# Nanobody variants against an anticodon-binding domain-containing protein

The nanobody covered a patch of helices, strands and loops on an anticodon-binding domain-containing protein, where hydrophobic side chains lay among charged and polar ones. All structures and outcomes here were computed, and none was measured in the laboratory.

Target sequence, possibly a single domain: MDKKIAPIKIAVLPLVRNKPELVKKAKEVYQLLKPHFVCQYDELGSIGRRYRRQDEIATIFCLTVDFESLKQDDLTIRDRDTMKQERVKIKDLVKVLEKKLKE

Starting nanobody: EVQLLESGGGEVQPGGSLRLSCAASGFTISSVEMSWYRQAPGKQREWVSTILKSGDTYYAESVKGRFTISRDNAKNTLYLQMSSLRAEDTAVYYCATDRLSSGVVSGGGDDYWGQGTLVTVKP

Numbering is sequential along each chain and follows no antibody scheme. Each round edited the incumbent, the best design up to that point. Edited residues always belong to the binder, and their contact partners to the target.

## Round 1

Thr50→Ala + Tyr58→Ile replaced two CDR2 residues that rested against target Phe67. Scoring placed the variant level with the incumbent, which stayed. The binder took a different pose, with Ala50 against target Gln31 and Ile58 against Lys24, Lys27 and Glu28. A similar ranking thus concealed a different interface.

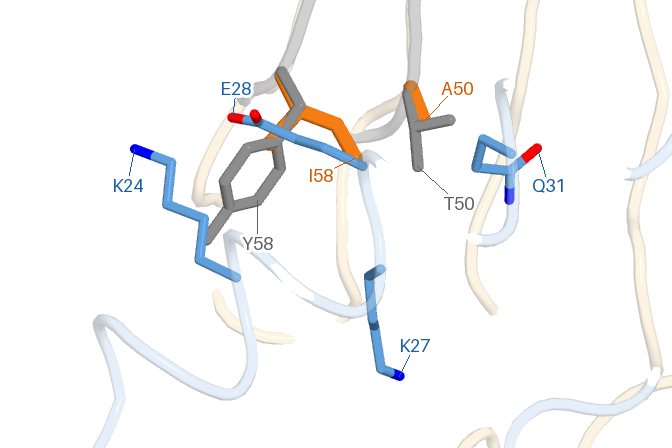
Tyr58→Ile + Thr50→Ala near target Lys24, Lys27, Glu28 and Gln31, with the old binder overlaid on the new pose (old side chains gray, new orange, target blue). These views use one predicted model apiece and draw its polar contacts as dashes; some don't hold up in repeat predictions, and the text doesn't count them.

## Round 2

Tyr58→His + Arg99→Phe altered a Phe67 contact and a CDR3 arginine. Arg99 lay against target Leu15, Ile47, Tyr51 and Thr64, formed a salt bridge with Asp66, and hydrogen-bonded to Thr76 and Gln85, close to the like-charged Arg87. Predicted binding was far weaker than in the incumbent. No reliable pose emerged. Phenylalanine cannot supply those polar contacts, although His58 may also have contributed.

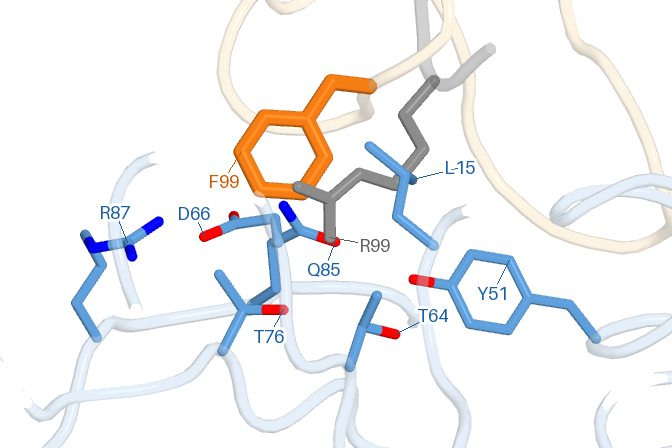
Arg99→Phe among target Leu15, Tyr51, Asp66 and Thr76.

## Round 3

Asp110→Ser + Asp111→Ser removed two CDR3 charges. Asp110 had grazed target Arg52, and Asp111 had hydrogen-bonded to Ser46. The change left predicted affinity about the same and was not kept. Ser110 brushed Ile47 and Gly48, while Ser111 had no lasting partner. A new contact between binder Val105 and target Gln85 may have compensated.

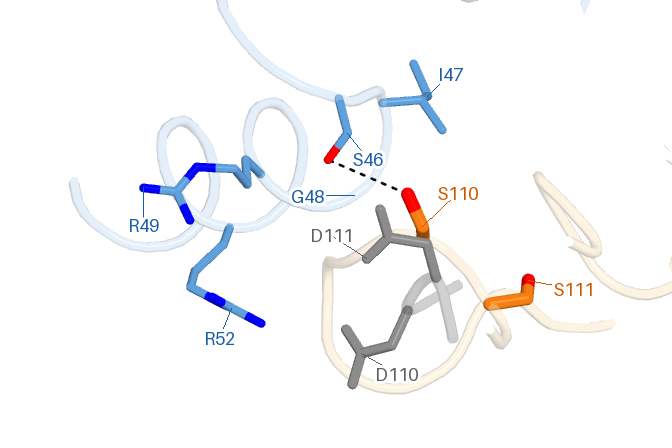
Asp110→Ser + Asp111→Ser beside target Ser46, Ile47, Gly48 and Arg52.

## Round 4

Gly108→Asp + Asp111→Glu changed a glycine whose backbone hydrogen-bonded to target Arg78, along with the partner of Ser46. The variant was a keeper, predicted to bind better, and became the incumbent. Asp108 made a backbone hydrogen bond to Arg52, and Glu111 bonded to the backbone of Gly48. Glutamate's extra reach may have helped, but neither edit was tested alone.

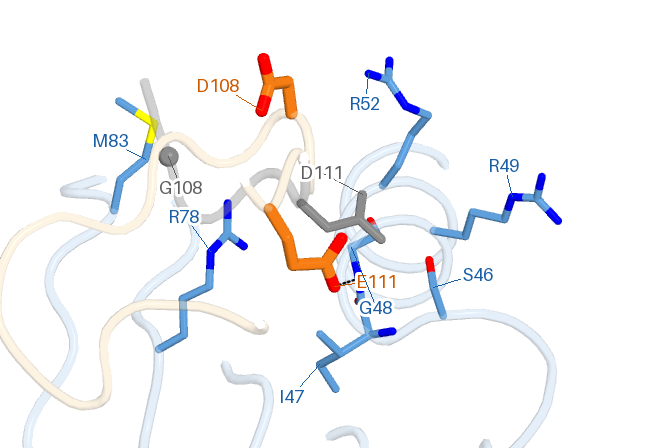
Gly108→Asp + Asp111→Glu with target Ser46, Gly48, Arg52 and Arg78.

## Round 5

Arg99→Gly + Glu111→Asp removed the side chain paired with target Asp66 and shortened the one reaching Gly48. Scoring put the variant far below the incumbent, and its pose was uncertain. The starting design had docked with Asp111, so the loss of arginine's packing and charge was the likelier cause.

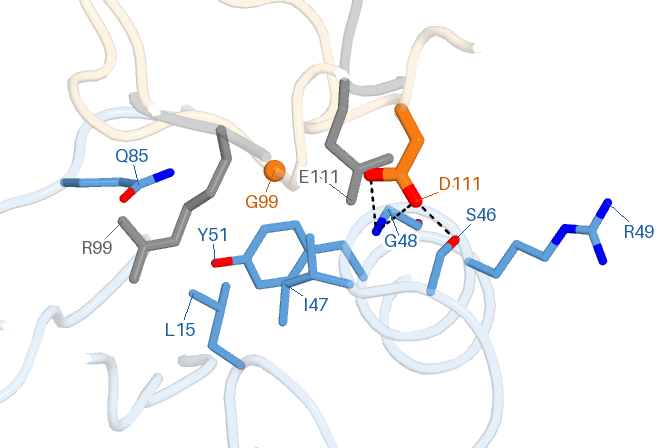
Arg99→Gly + Glu111→Asp with target Leu15, Ser46, Gly48 and Tyr51.

## Round 6

Leu52→Met + Gly107→Gln changed a CDR2 leucine lying on target Phe67 and a CDR3 glycine with no regular partner. Modelled binding was weaker than in the incumbent. Met52 still met Phe67, and Gln107 skimmed several residues, including Tyr51, Arg52 and Arg78. Binder Arg99 lost its packing against Tyr51 and Thr64, suggesting that the glutamine disturbed the loop.

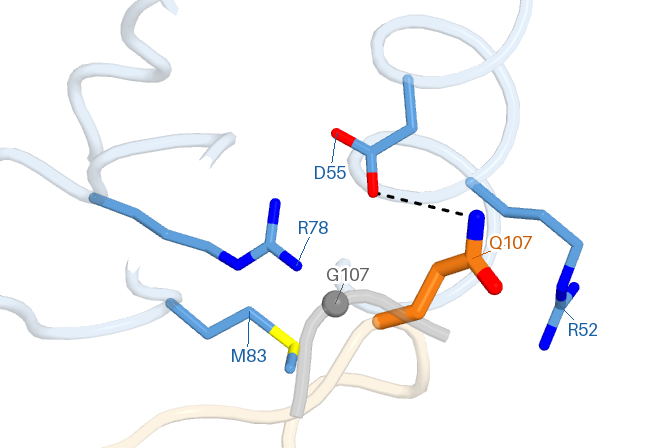
Gly107→Gln near target Arg52, Asp55, Arg78 and Met83.

## Round 7

Tyr58→Leu + Ser102→Gln replaced the ring against target Phe67 and a CDR3 serine in light contact with Gln85. The change decreased predicted affinity. Gln102 found no stable partner, and the binder adopted another pose, with Leu58 against Lys24, Lys27 and Glu28. Ile58 had landed there too, so an aromatic ring at 58 may help hold the original pose.

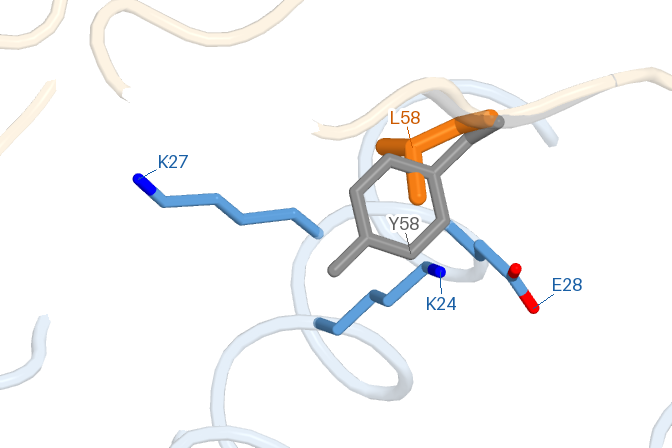
Tyr58→Leu near target Lys24, Lys27 and Glu28, with the old binder overlaid on the new pose.

## Round 8

Tyr59→Leu + Gly103→Arg altered a CDR2 tyrosine that grazed target Lys19 and a CDR3 glycine without lasting contacts. The prediction was no gain, no loss, and the incumbent stayed. Leu59 still grazed Lys19, and Arg103 only brushed Arg87. Both side chains were probably too peripheral to matter much.

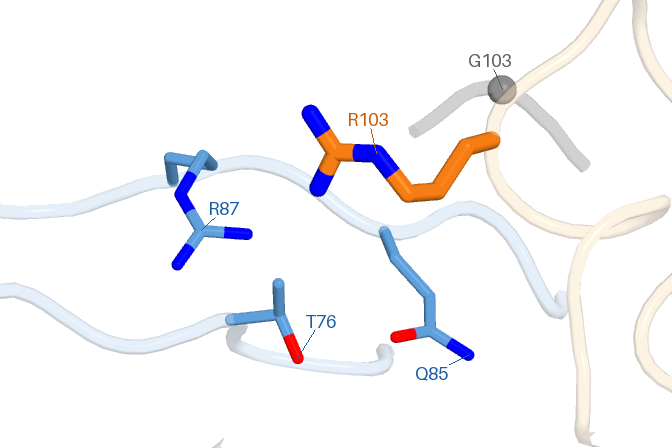
Gly103→Arg near target Thr76, Gln85 and Arg87.

## Round 9

Asp56→Trp + Ser106→Phe put aromatics in place of a CDR2 aspartate salt-bridged to target Lys71 and a CDR3 serine with no consistent contact. Scoring placed the pair below the incumbent. Trp56 leaned on Lys71, Phe106 found no partner, and the pose shifted. Binder Asp108 gained a salt bridge to Arg52, but Glu111 lost its bond to Gly48. The new contacts apparently did not repay the polar ones given up.

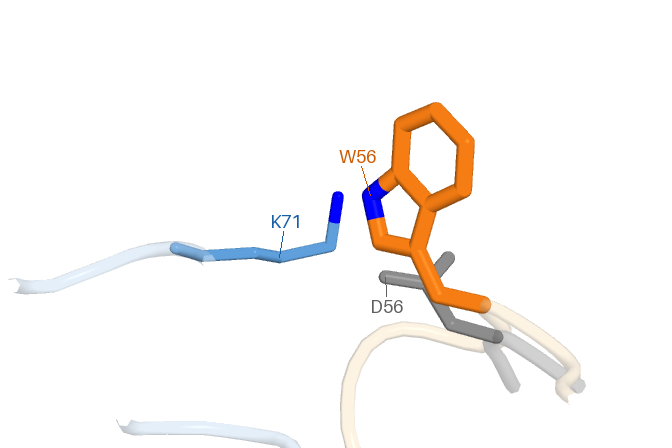
Asp56→Trp beside target Lys71.

## Round 10

Arg99→Ala + Glu111→Asp trimmed the residues bonded to target Asp66 and Gly48. Binding was predicted to be far weaker than in the incumbent, and the binder could not be placed reliably. Alanine fared poorly just as glycine had, which pointed to the missing arginine side chain more than to glycine's flexibility.

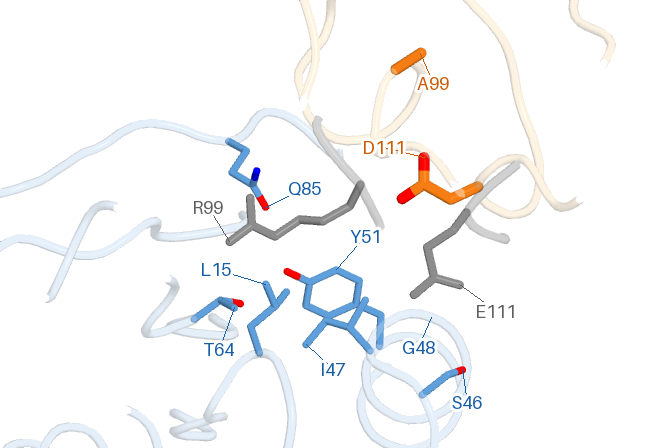
Arg99→Ala + Glu111→Asp overlaid on the earlier pose, with target Leu15, Gly48, Tyr51 and Thr64.

## Round 11

Glu33→Leu + Gly103→Leu replaced a CDR1 glutamate close to the like-charged target Asp66, plus the unengaged glycine. The change lowered computed affinity. Leu33 settled against Phe67, and Leu103 brushed Gln85. Trading repulsion for packing looked favorable, so the contacts did not explain this result.

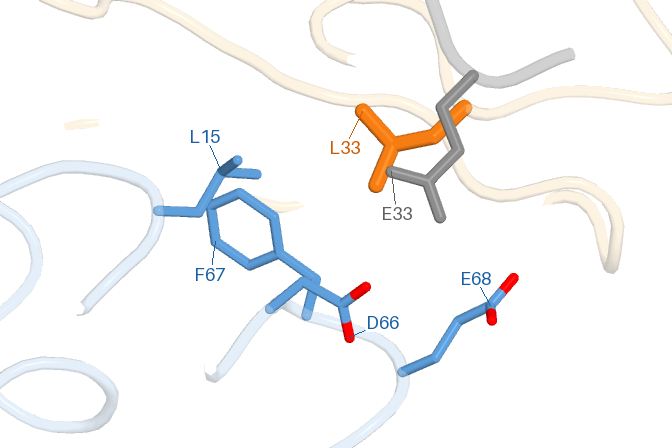
Glu33→Leu near target Leu15, Asp66, Phe67 and Glu68.

## Round 12

Arg99→Tyr + Ser106→Lys took the positive charge away from target Asp66 and added one at a position with no regular contact. The variant was dropped, predicted to bind far worse. Tyr99 made only glancing contact with Asp66, as did Lys106 with Met83. Neither a polar ring nor a charge elsewhere in CDR3 seemed able to stand in for the arginine.

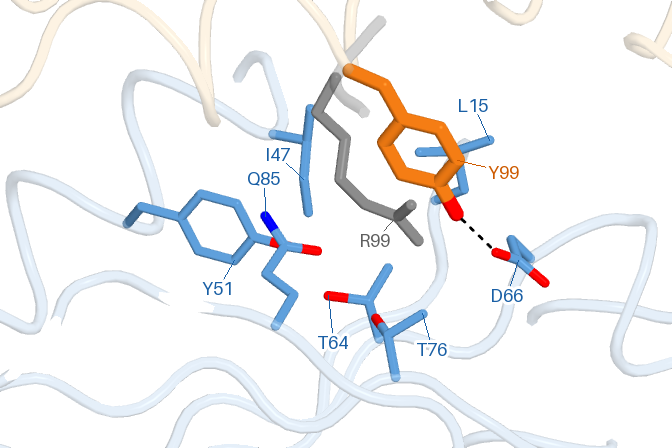
Arg99→Tyr among target Leu15, Ile47, Tyr51 and Asp66.

## Round 13

Arg99→Leu + Gly107→Gln changed the same Asp66 partner and a glycine that had no firm contact. Scoring ranked the variant far below the incumbent, with no dependable pose. Leucine might mimic arginine's hydrocarbon stem, but it cannot form the salt bridge or the hydrogen bond to Thr76. Gln107, already suspect in round 6, may have added to the loss.

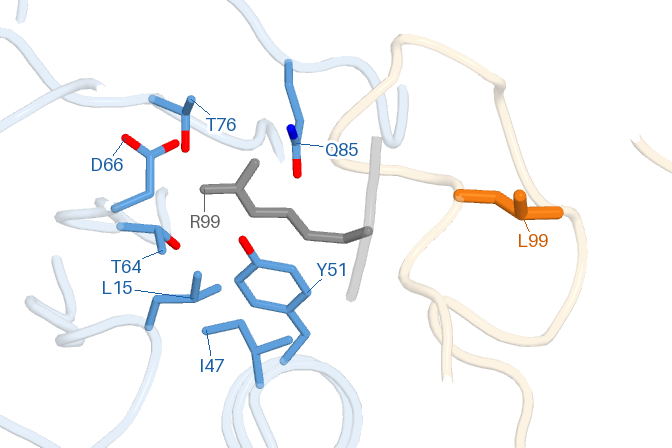
Arg99→Leu among target Leu15, Tyr51, Asp66 and Thr76.

## Round 14

Asp98→Ser + Ser101→Gly edited two lightly engaged CDR3 residues, the first near target Leu15 and Ile47 and the second near Gln85. Predicted binding was stronger than in the incumbent, and both edits were carried forward. Ser98 grazed Ile47, Gly101 had no steady partner, and binder Arg99 lost its packing on Thr64. These contacts did not account for the gain. Removing a negative charge or freeing the loop may have helped.

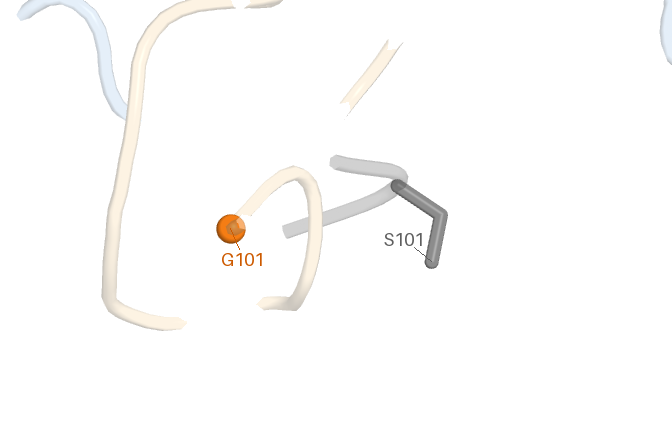
Ser101→Gly, with the old binder overlaid on the new pose and no target residue near enough to draw.

## Round 15

Ser98→Arg + Gly109→Arg added two positive charges to CDR3. Ser98 had only brushed target Ile47, and Gly109 had no lasting contact. The change increased predicted affinity, making this the incumbent. The pose shifted, and Arg98 lay against Leu15 and formed a salt bridge with Asp66, contacts previously made by binder Arg99. Arg109 merely skimmed Met83, so Arg98 was the likelier contributor, though it was not tested alone.

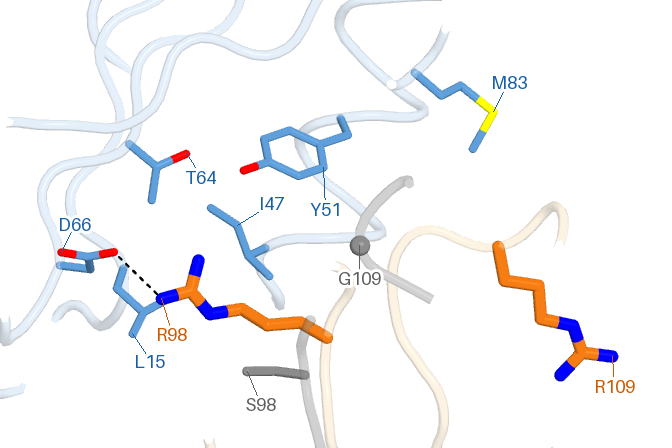
Ser98→Arg + Gly109→Arg with target Leu15, Ile47, Asp66 and Met83.

## Round 16

Leu52→Met + Tyr58→Phe made conservative swaps at two residues resting on target Phe67. The variant brought no predicted gain or loss and was not kept. Both new side chains stayed against Phe67. This suggested that the hydroxyl at 58 was dispensable and that methionine could fill leucine's space at 52.

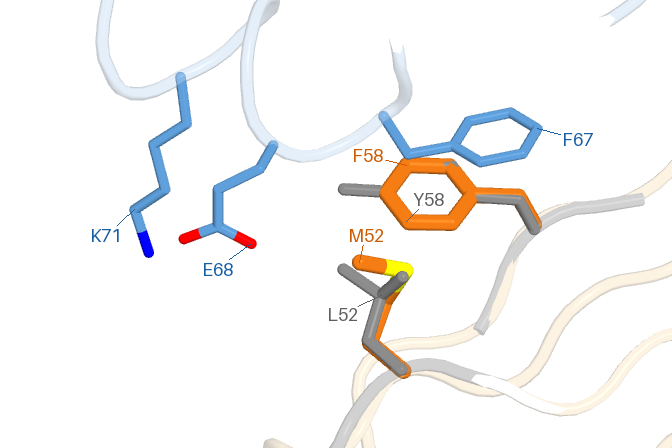
Leu52→Met + Tyr58→Phe beside target Phe67, Glu68 and Lys71.

## Round 17

Leu100→Lys + Glu111→Gln changed a leucine on the fringe of target Asp66, Thr76 and Gln85, and neutralized the glutamate. By now Glu111 rested on Gly48 and hydrogen-bonded to Ser46 and the backbones of Gly48 and Arg49. Scoring placed the variant far below the incumbent. In a shifted pose, Gln111 had no stable contact and Lys100 only grazed Gln85. Binder Arg99 lost a backbone hydrogen bond to Gln85, and binder Glu33 no longer sat close to Asp66. Backbone NH groups at the start of a helix favor a carboxylate, which may explain the loss, although Lys100 could share the blame.

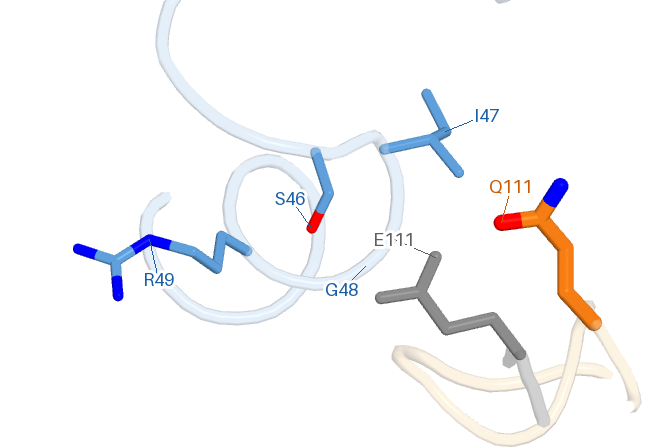
Glu111→Gln beside target Ser46, Ile47, Gly48 and Arg49.

## Round 18

Gly101→Ser + Glu111→Asp restored two starting residues. Gly101 had lightly touched target Gln85, while Glu111 held Ser46, Gly48 and Arg49. Modelled binding was weaker than in the incumbent. Ser101 still brushed Gln85. Asp111 lay against Ile47 and kept only the hydrogen bond to Gly48. Binder Gln44 gained a hydrogen bond to target Arg17, and binder Trp113 met Ser46. The shorter acid probably could not reach all of glutamate's partners, though Ser101 may also have mattered.

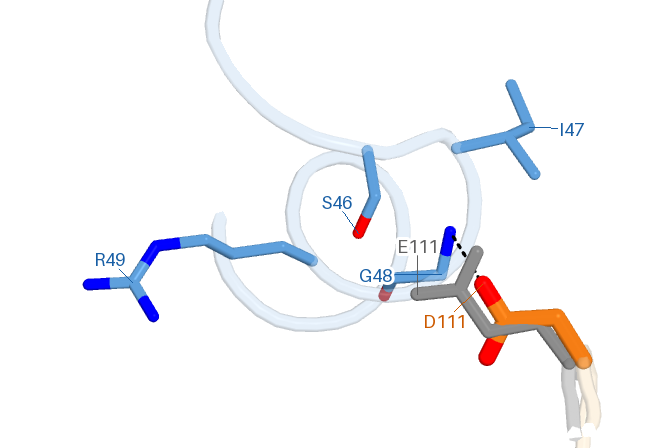
Glu111→Asp beside target Ser46, Ile47, Gly48 and Arg49.

## The final design

The round 15 design was the best overall and ranked far above the start, with a confidently predicted interface. Relative to the start, it carried Asp98→Arg + Ser101→Gly + Gly108→Asp + Gly109→Arg + Asp111→Glu.

Final sequence: EVQLLESGGGEVQPGGSLRLSCAASGFTISSVEMSWYRQAPGKQREWVSTILKSGDTYYAESVKGRFTISRDNAKNTLYLQMSSLRAEDTAVYYCATRRLGSGVVSGDRDEYWGQGTLVTVKP

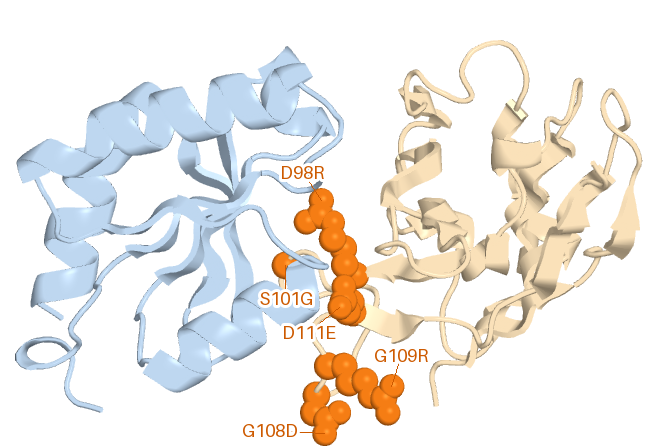
The whole final complex, with the target pale blue, the binder pale orange and side chains that differ from the start as orange spheres.

## What the target wants from a binder

The predictions favored a CDR3 arginine lying against target Leu15 and pairing with Asp66. Binder Arg99 first filled that role, and every variant replacing it ranked far worse. In the final design Arg98 took over, while Arg99 hydrogen-bonded to Gln85 through its backbone. The predictions also favored glutamate at binder position 111, with the charge and reach to engage target Ser46 and the backbones of Gly48 and Arg49. Beside it, binder Asp110 rested on target Tyr51 and formed a salt bridge with Arg78.

Target Phe67 was covered by binder Trp47, Thr50, Leu52 and Tyr58, with methionine tolerated at 52 and phenylalanine at 58. Binder Asp56 paired with the nearby target Lys71. Framework residues Tyr37 and Trp47 also met target Val16, but neither was varied.

Because all edits came in pairs, the cautions are inferences. The predictions argued against leaving target Asp66 without an arginine, neutralizing or shortening binder Glu111, and trading the Asp56 salt bridge for bulk. Aliphatic residues at 58 accompanied a different pose, and larger side chains at 103, 106 and 107 came with no predicted benefit.